Side-chain choices in a minibinder for a DUF4258 protein

The site on this bacterial DUF4258 domain-containing protein poses a problem of mixed chemistry. Its β-strands expose aliphatic and aromatic side chains, an adjoining loop presents tyrosine, histidine and glutamate, and a helix contributes an arginine. A binder has to cover the nonpolar surface without leaving the polar groups around it buried and unpaired.

Target sequence: MAAETIDMRDDVTDKYGNLVYLTDERWDHIIEGHGILNGHRAEILSTVRSGKRRRSPYHPEIFFYKKTFRHLKGRLQKIEVVVAFHWQGDKSNNFIVTAYPA

Starting binder, a helical design of 76 residues: SLQELARRLLALMKSKGVELEIEVRIVEAATETKGRFDRGEISREEAVSIMRGKLAEVDISEELKRRLARIIEESL

A model of the two together, with the target as the first chain:
Amino acid sequence: MAAETIDMRDDVTDKYGNLVYLTDERWDHIIEGHGILNGHRAEILSTVRSGKRRRSPYHPEIFFYKKTFRHLKGRLQKIEVVVAFHWQGDKSNNFIVTAYPA
Amino acid sequence: SLQELARRLLALMKSKGVELEIEVRIVEAATETKGRFDRGEISREEAVSIMRGKLAEVDISEELKRRLARIIEESL
């Protein structure tokens, strides 16, 4: 961690008990690249909370969470969230890398 | 293979300190595109065009983009 300001964040616990966080910096990055997700920070967190998780076959620390939102329109009906699972000694450090309509 | 393609891309990107988000984006795009090519869903030309477009969207050096493109094209 740099000696700079620590970003504000939202925490969510998935259905396996893992604590995952979304920083304001990562949120800004998500909506910069995927503007359709602006206003849908809650759906991103919900996807981690209760979405279907799968492990990346290519990048061992990466997990994908996917959830269907039948009440949303078009491309927003399916959201995928990319989470990096990191383990530093006896502490976990799991954070949302990005998200997009899936 | 898709695993070998992913391994080569990750090795290069990690050696250049590429951000994790970009690593994931490129590997997912490349393995999806090669998968479609391998299944006969798209031509080699279409696969190359798709990947050049994906690489243009990421914030990495032009030299690194050319090296990644070469690895992908060799796999097709």

All structures and effects described here come from computation, not measurement, and real binding may differ.

At the start, the binder's first helix lies along the target loop carrying Tyr58 and His59. Its second helix touches that loop too and extends over the target's strands at Ile62, Phe64 and Val97, while binder Glu21 forms a salt bridge with target Arg26. Each design makes substitutions in the baseline, the best binder so far, and is compared with it.

The first design, Leu2→Arg + Gln3→Arg, is predicted to stabilize the complex. Both positions lie in the first helix and rest against target Tyr58 before and after the change, although the hydrogen bond from Gln3 to the backbone of target Pro57 is absent in the new model. Arginine can lay its long chain and flat guanidinium group against an aromatic ring while staying partly solvated, which may suit this loop. The contributions of the two arginines cannot be separated, and both enter the baseline.

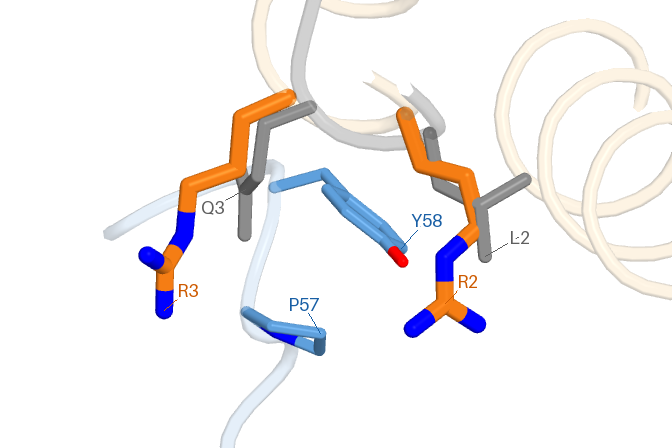
Leu2→Arg + Gln3→Arg beside target Pro57 and Tyr58, with old side chains in gray, new ones in orange and target residues in blue. Here and below, any dashes link polar atoms that lie close in one sampled model; some don't hold up in repeat predictions, and the text doesn't count them.

With Glu21→Trp + Val24→Ile, predicted binding is much weaker, and the binder can no longer be placed reliably. In the baseline, Glu21 of the second helix pairs with target Arg26, hydrogen-bonds to target His29 and Thr98, and touches target Val97. Binder Val24 sits against target His59, Ile62 and Phe64. Tryptophan removes the charge and adds a large ring, while isoleucine adds a carbon where room may be limited. Either could be responsible, and neither is kept.

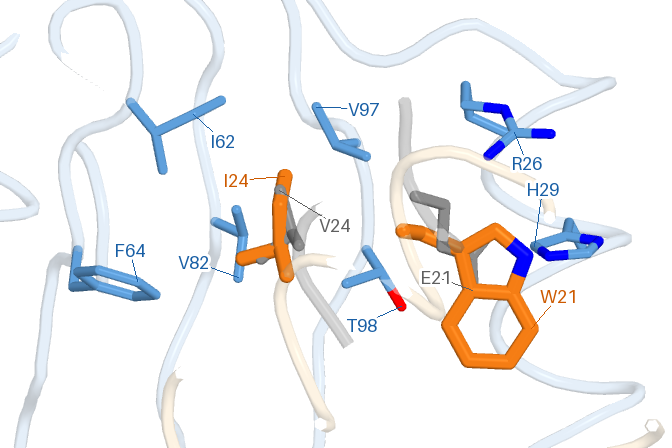
Glu21→Trp + Val24→Ile, with target Arg26, His29, Ile62, Phe64, Val82, Val97 and Thr98.

Glu23→Asp, also in the second helix, is computed to be unfavorable. The glutamate only grazes target His59 in the baseline, whereas the shorter aspartate lies against it and forms a hydrogen bond. These contacts do not explain the outcome. Aspartate's lower preference for helices is one possible cost, and a new hydrogen bond need not mean a net gain. Glu23 stays.

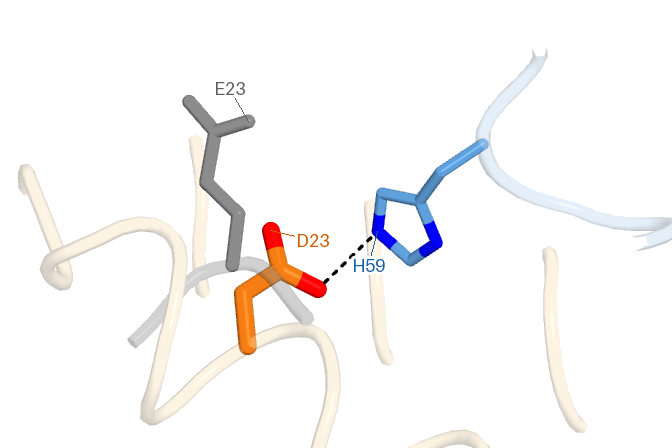
Glu23→Asp next to target His59.

Arg3→Asn + Glu28→Gln is predicted to destabilize the complex. Where binder Arg3 leans on target Tyr58, the short asparagine hardly reaches the ring. At position 28 in the second helix, glutamine touches target Phe64 just as glutamate does. Reduced cover of the tyrosine is the visible difference and a plausible cause, but the pair also removes two charges, so the cost cannot be pinned on one position. The baseline is unchanged.

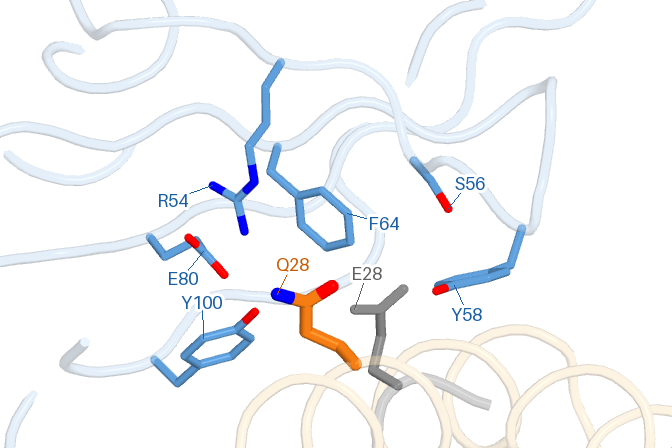
Glu28→Gln among target Arg54, Ser56, Tyr58, Phe64, Glu80 and Tyr100.

For Leu10→Ile + Glu23→Ile, predicted binding is weaker. These residues approach target His59 from the first and second helices, respectively. Isoleucine at 10 keeps leucine's contact with the histidine, and isoleucine at 23 remains as marginal as the glutamate, so the contacts offer little explanation. Chemically, the design puts two β-branched residues into helices and removes a carboxylate from beside a polar ring. It is set aside.

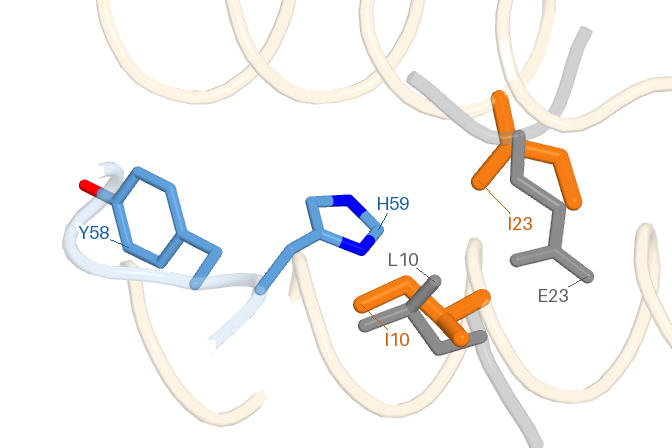
Leu10→Ile + Glu23→Ile near target Tyr58 and His59.

Ala6→Tyr is computed to be strongly unfavorable, and the model gives no dependable arrangement of the two proteins. Binder Ala6, in the first helix, points its methyl group at target Tyr58. A second aromatic ring could in principle stack there, but the result suggests that the helix passes too close to the loop to admit one. The baseline retains alanine.

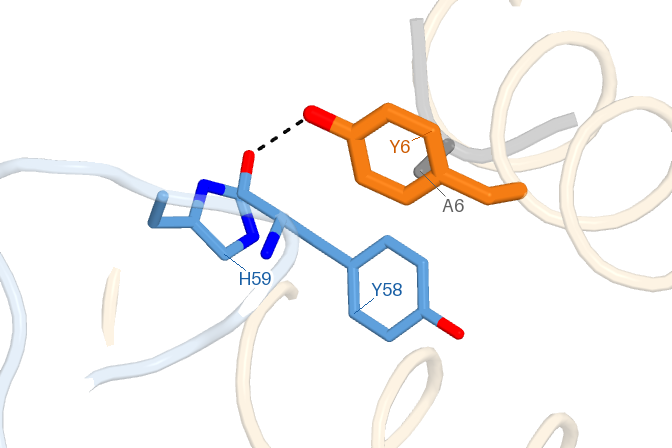
Ala6→Tyr with target Tyr58 and His59.

Leu10→Ile on its own leaves predicted binding about the same. The isoleucine still meets target His59 and now touches target Tyr58 as well. Elsewhere, binder Glu23 settles against that histidine and binder Glu28 forms a salt bridge with target Arg54, yet these additions bring no clear benefit, and Leu10 is kept. Since isoleucine is tolerated here, the earlier loss with Leu10→Ile + Glu23→Ile probably arises at position 23, or from the combination.

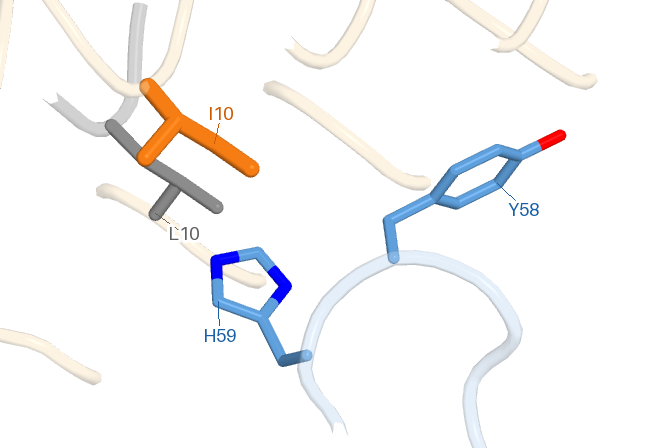
Leu10→Ile with target Tyr58 and His59.

Leu20→Ile is predicted to stabilize the complex. Near the start of the second helix, the baseline's leucine contacts target Ile62, while isoleucine also reaches target Glu61 and Val97. The two side chains are isomers, so the gain likely comes from shape, with the earlier branch fitting the nonpolar strand surface better.

Other contacts shift as well. Binder Arg2 gains a hydrogen bond to target Tyr58, and binder Lys14 gains a salt bridge with target Glu61. Meanwhile, binder Val24 loses touch with target His59, and binder Glu23 comes close to the like charge of target Glu61. The benefit may therefore belong partly to a reseating of the interface. This design becomes the baseline.

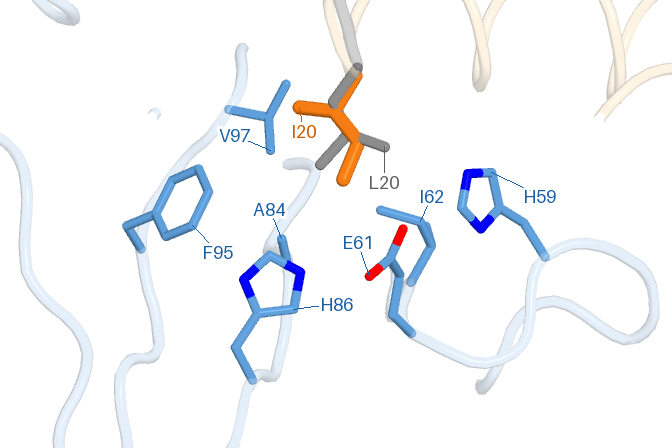
Leu20→Ile with target His59, Glu61, Ile62, Ala84, His86, Phe95 and Val97.

The pair Leu10→Glu + Glu21→Asp makes predicted binding far weaker and leaves the binder's position uncertain. The first substitution puts a charge where leucine covers target His59, which could be costly to desolvate. The second keeps the acid but shortens it by a methylene, possibly too much to maintain the bonds from Glu21 to target Arg26, His29 and Thr98. Their effects cannot be told apart, and both are discarded.

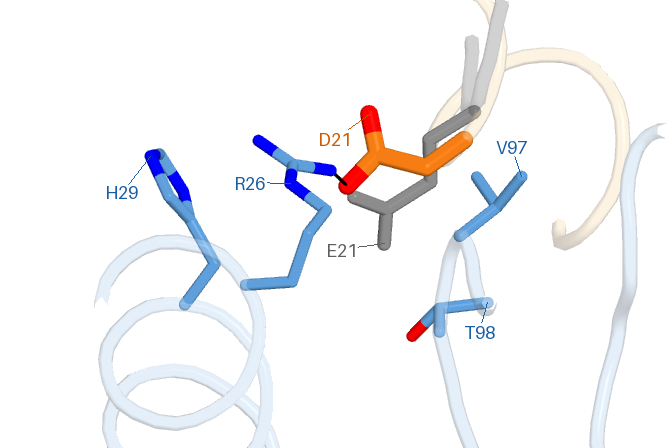
Glu21→Asp with target Arg26, His29, Val97 and Thr98.

Arg2→Tyr + Glu21→Leu is predicted to destabilize the complex greatly, with no trustworthy bound structure. Binder Arg2 both rests on and hydrogen-bonds to target Tyr58, a geometry that a rigid phenol may not reproduce. Leucine at 21 could still cover target Val97, but it has nothing with which to bond to target Arg26, His29 or Thr98. Large, short and nonpolar replacements for Glu21 have now all accompanied large predicted losses, though each came with another substitution. The baseline stands.

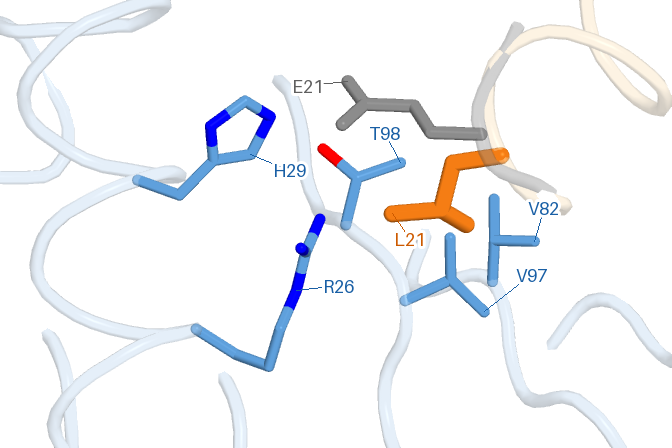
Glu21→Leu, laid onto the earlier design's pose, with target Arg26, His29, Val82, Val97 and Thr98.

Val24→Ala is computed to be highly unfavorable, and the binder finds no well-defined place on the target. In the current baseline, Val24 nestles against target Ile62, Phe64 and Val82. Alanine suits a helix well, but it lacks the two methyl groups that fill this nonpolar patch, and probably leaves a gap. Because this is a single substitution, it points directly to the importance of Val24, which remains.

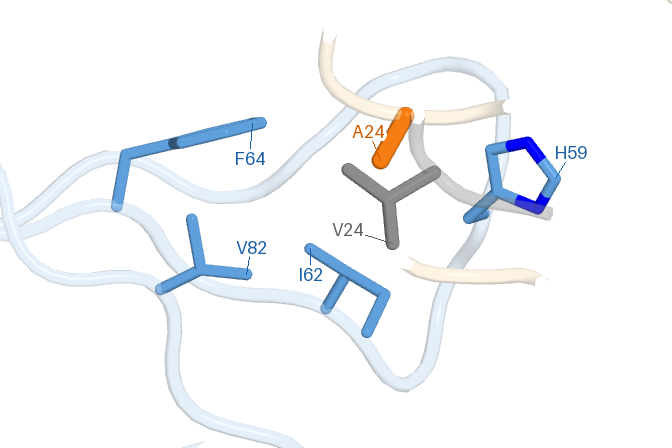
Val24→Ala with target His59, Ile62, Phe64 and Val82.

With Glu23→Tyr, predicted binding is much weaker and the docking becomes unreliable. Binder Glu23 now hydrogen-bonds to target His59 while lying near target Glu61. Tyrosine would relieve the repulsion between the acids, but its ring may not fit beside the loop. Together with the aspartate and isoleucine results, this suggests that glutamate's combination of length, flexibility and polarity is worth an imperfect charge environment. It is retained.

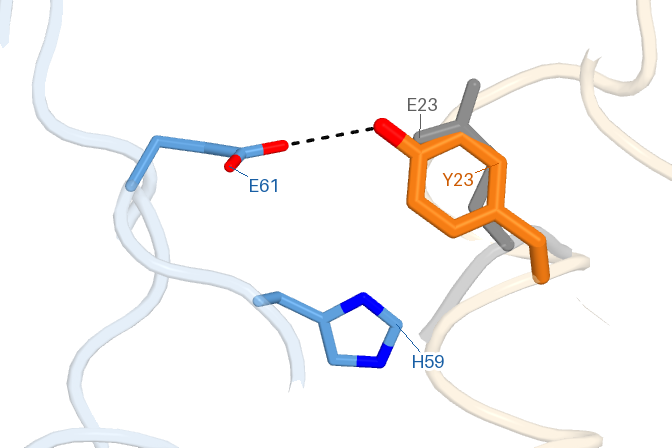
Glu23→Tyr beside target His59 and Glu61.

Glu19→Asp, in the binder loop leading into the second helix, is computed to be favorable. The glutamate has no persistent contact with the target, whereas aspartate forms a salt bridge with target Arg26. Binder Glu23 also comes to rest against target His59. A shorter side chain has less freedom to lose on pairing, and aspartate often caps the start of a helix, so either effect could contribute. Asp19 joins the baseline.

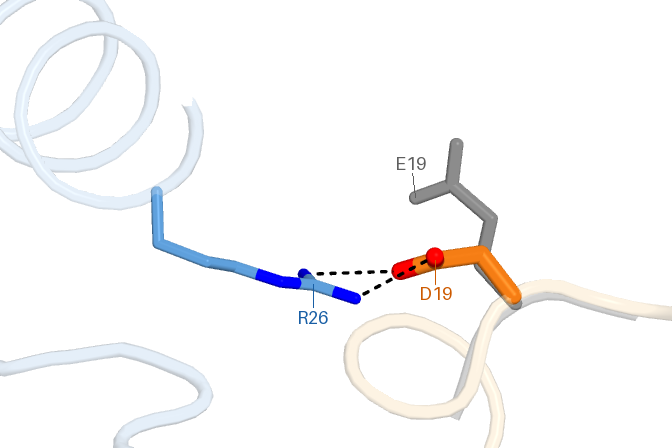
Glu19→Asp with target Arg26.

Leu10→His is predicted to destabilize the complex severely, leaving no credible binding mode. It replaces the aliphatic surface facing target His59 with a flat, polar ring. Isoleucine is tolerated at this position, while histidine and the design containing glutamate fare badly, which suggests that it needs a nonpolar side chain of about leucine's size. Leu10 is kept.

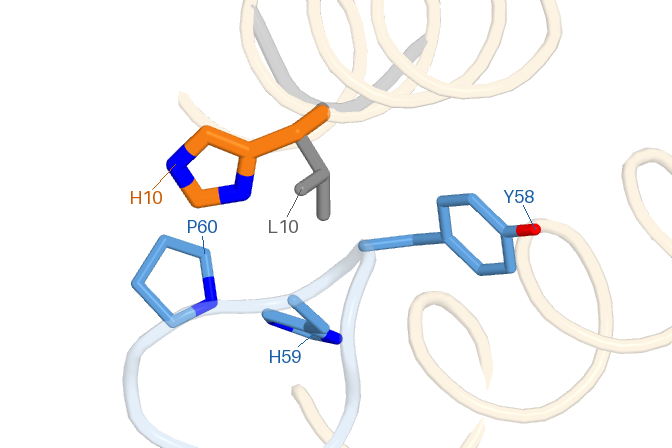
Leu10→His, laid onto the earlier design's pose, with target Tyr58, His59 and Pro60.

For Glu28→Met + Glu32→Lys, both in the second helix, predicted binding is stronger. Methionine takes over the contact with target Phe64, and its flexible thioether chain is a plausible improvement on a carboxylate beside an aromatic ring. Position 32 makes no lasting contact with the target as either residue, so any effect is presumably through overall charge or helix stability. Binder Glu23 loses its close packing with target His59. Neither substitution is tested alone, and both are carried forward.

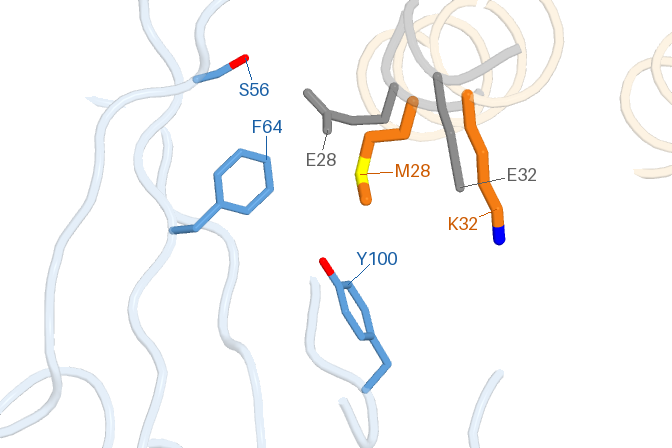
Glu28→Met + Glu32→Lys, with target Ser56, Phe64 and Tyr100.

Val24→Pro is computed to be very unfavorable, and the complex can no longer be modelled with confidence. The baseline's valine fits against target Ile62 and Val82. Proline is also nonpolar, but its ring folds back onto the backbone and removes an amide hydrogen, so it probably distorts the helix as well as failing to fill the same space. Valine stays.

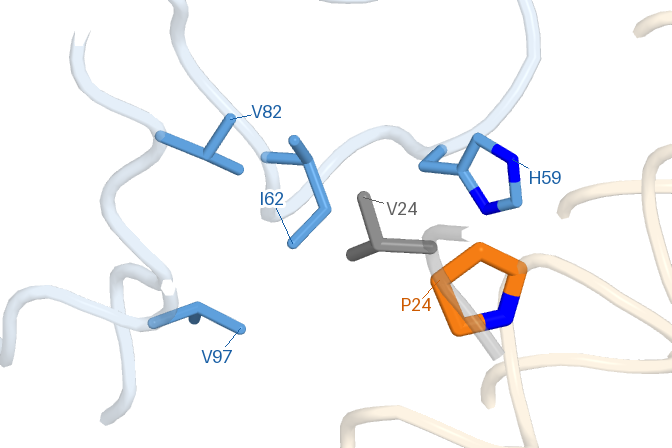
Val24→Pro with target His59, Ile62, Val82 and Val97.

Arg2→Met + Thr31→Val gives weaker predicted binding. Both new side chains maintain contact with target Tyr58, one from each helix, but methionine cannot make the hydrogen bond that Arg2 provides. Valine keeps threonine's shape while removing its hydroxyl. The missing bond is a reasonable, though unproven, explanation, and making the tyrosine's surroundings more nonpolar brings no gain here. The design is not adopted.

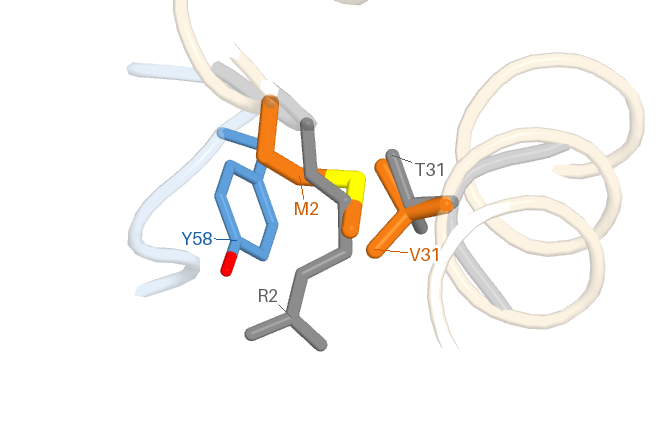
Arg2→Met + Thr31→Val around target Tyr58.

The best design overall thus combines Leu2→Arg + Gln3→Arg + Glu19→Asp + Leu20→Ile + Glu28→Met + Glu32→Lys. Its predicted binding is much stronger than that of the starting binder, and its interface is modelled with confidence.

Final binder sequence: SRRELARRLLALMKSKGVDIEIEVRIVMAATKTKGRFDRGEISREEAVSIMRGKLAEVDISEELKRRLARIIEESL

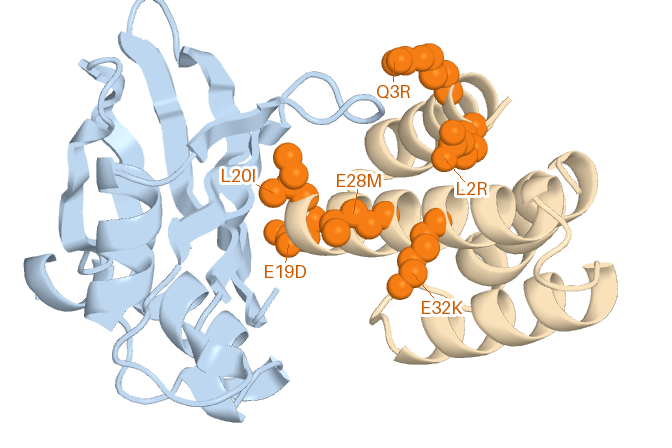
The whole final complex, with the target in pale blue, the binder in pale orange and the side chains that differ from the start as orange spheres.

On the target's strands, the predictions favor closely fitted nonpolar side chains from the binder: Ile20 against target Ile62, Phe95 and Val97, and Val24 against target Ile62 and Val82. Met28 covers target Phe64, although its benefit is seen only together with Lys32. Around target Tyr58, they favor long, polar-tipped arginines at binder positions 2 and 3, a small Ala6, and Thr31. Target His59 is best served by an aliphatic residue at binder position 10 and a hydrogen-bonding glutamate at 23.

At the edges, the favored binder pairs Lys14 with target Glu61 and Asp19 with target Arg26. Glu21 appears worth keeping, with less certainty, since it is never changed alone and in the final model it contacts only target Val97. The predictions argue against bulky rings at binder positions 6 and 23, polar residues at 10, and alanine or proline at 24. Throughout, they favor a side chain whose size and chemistry fit its spot over one that merely adds contacts.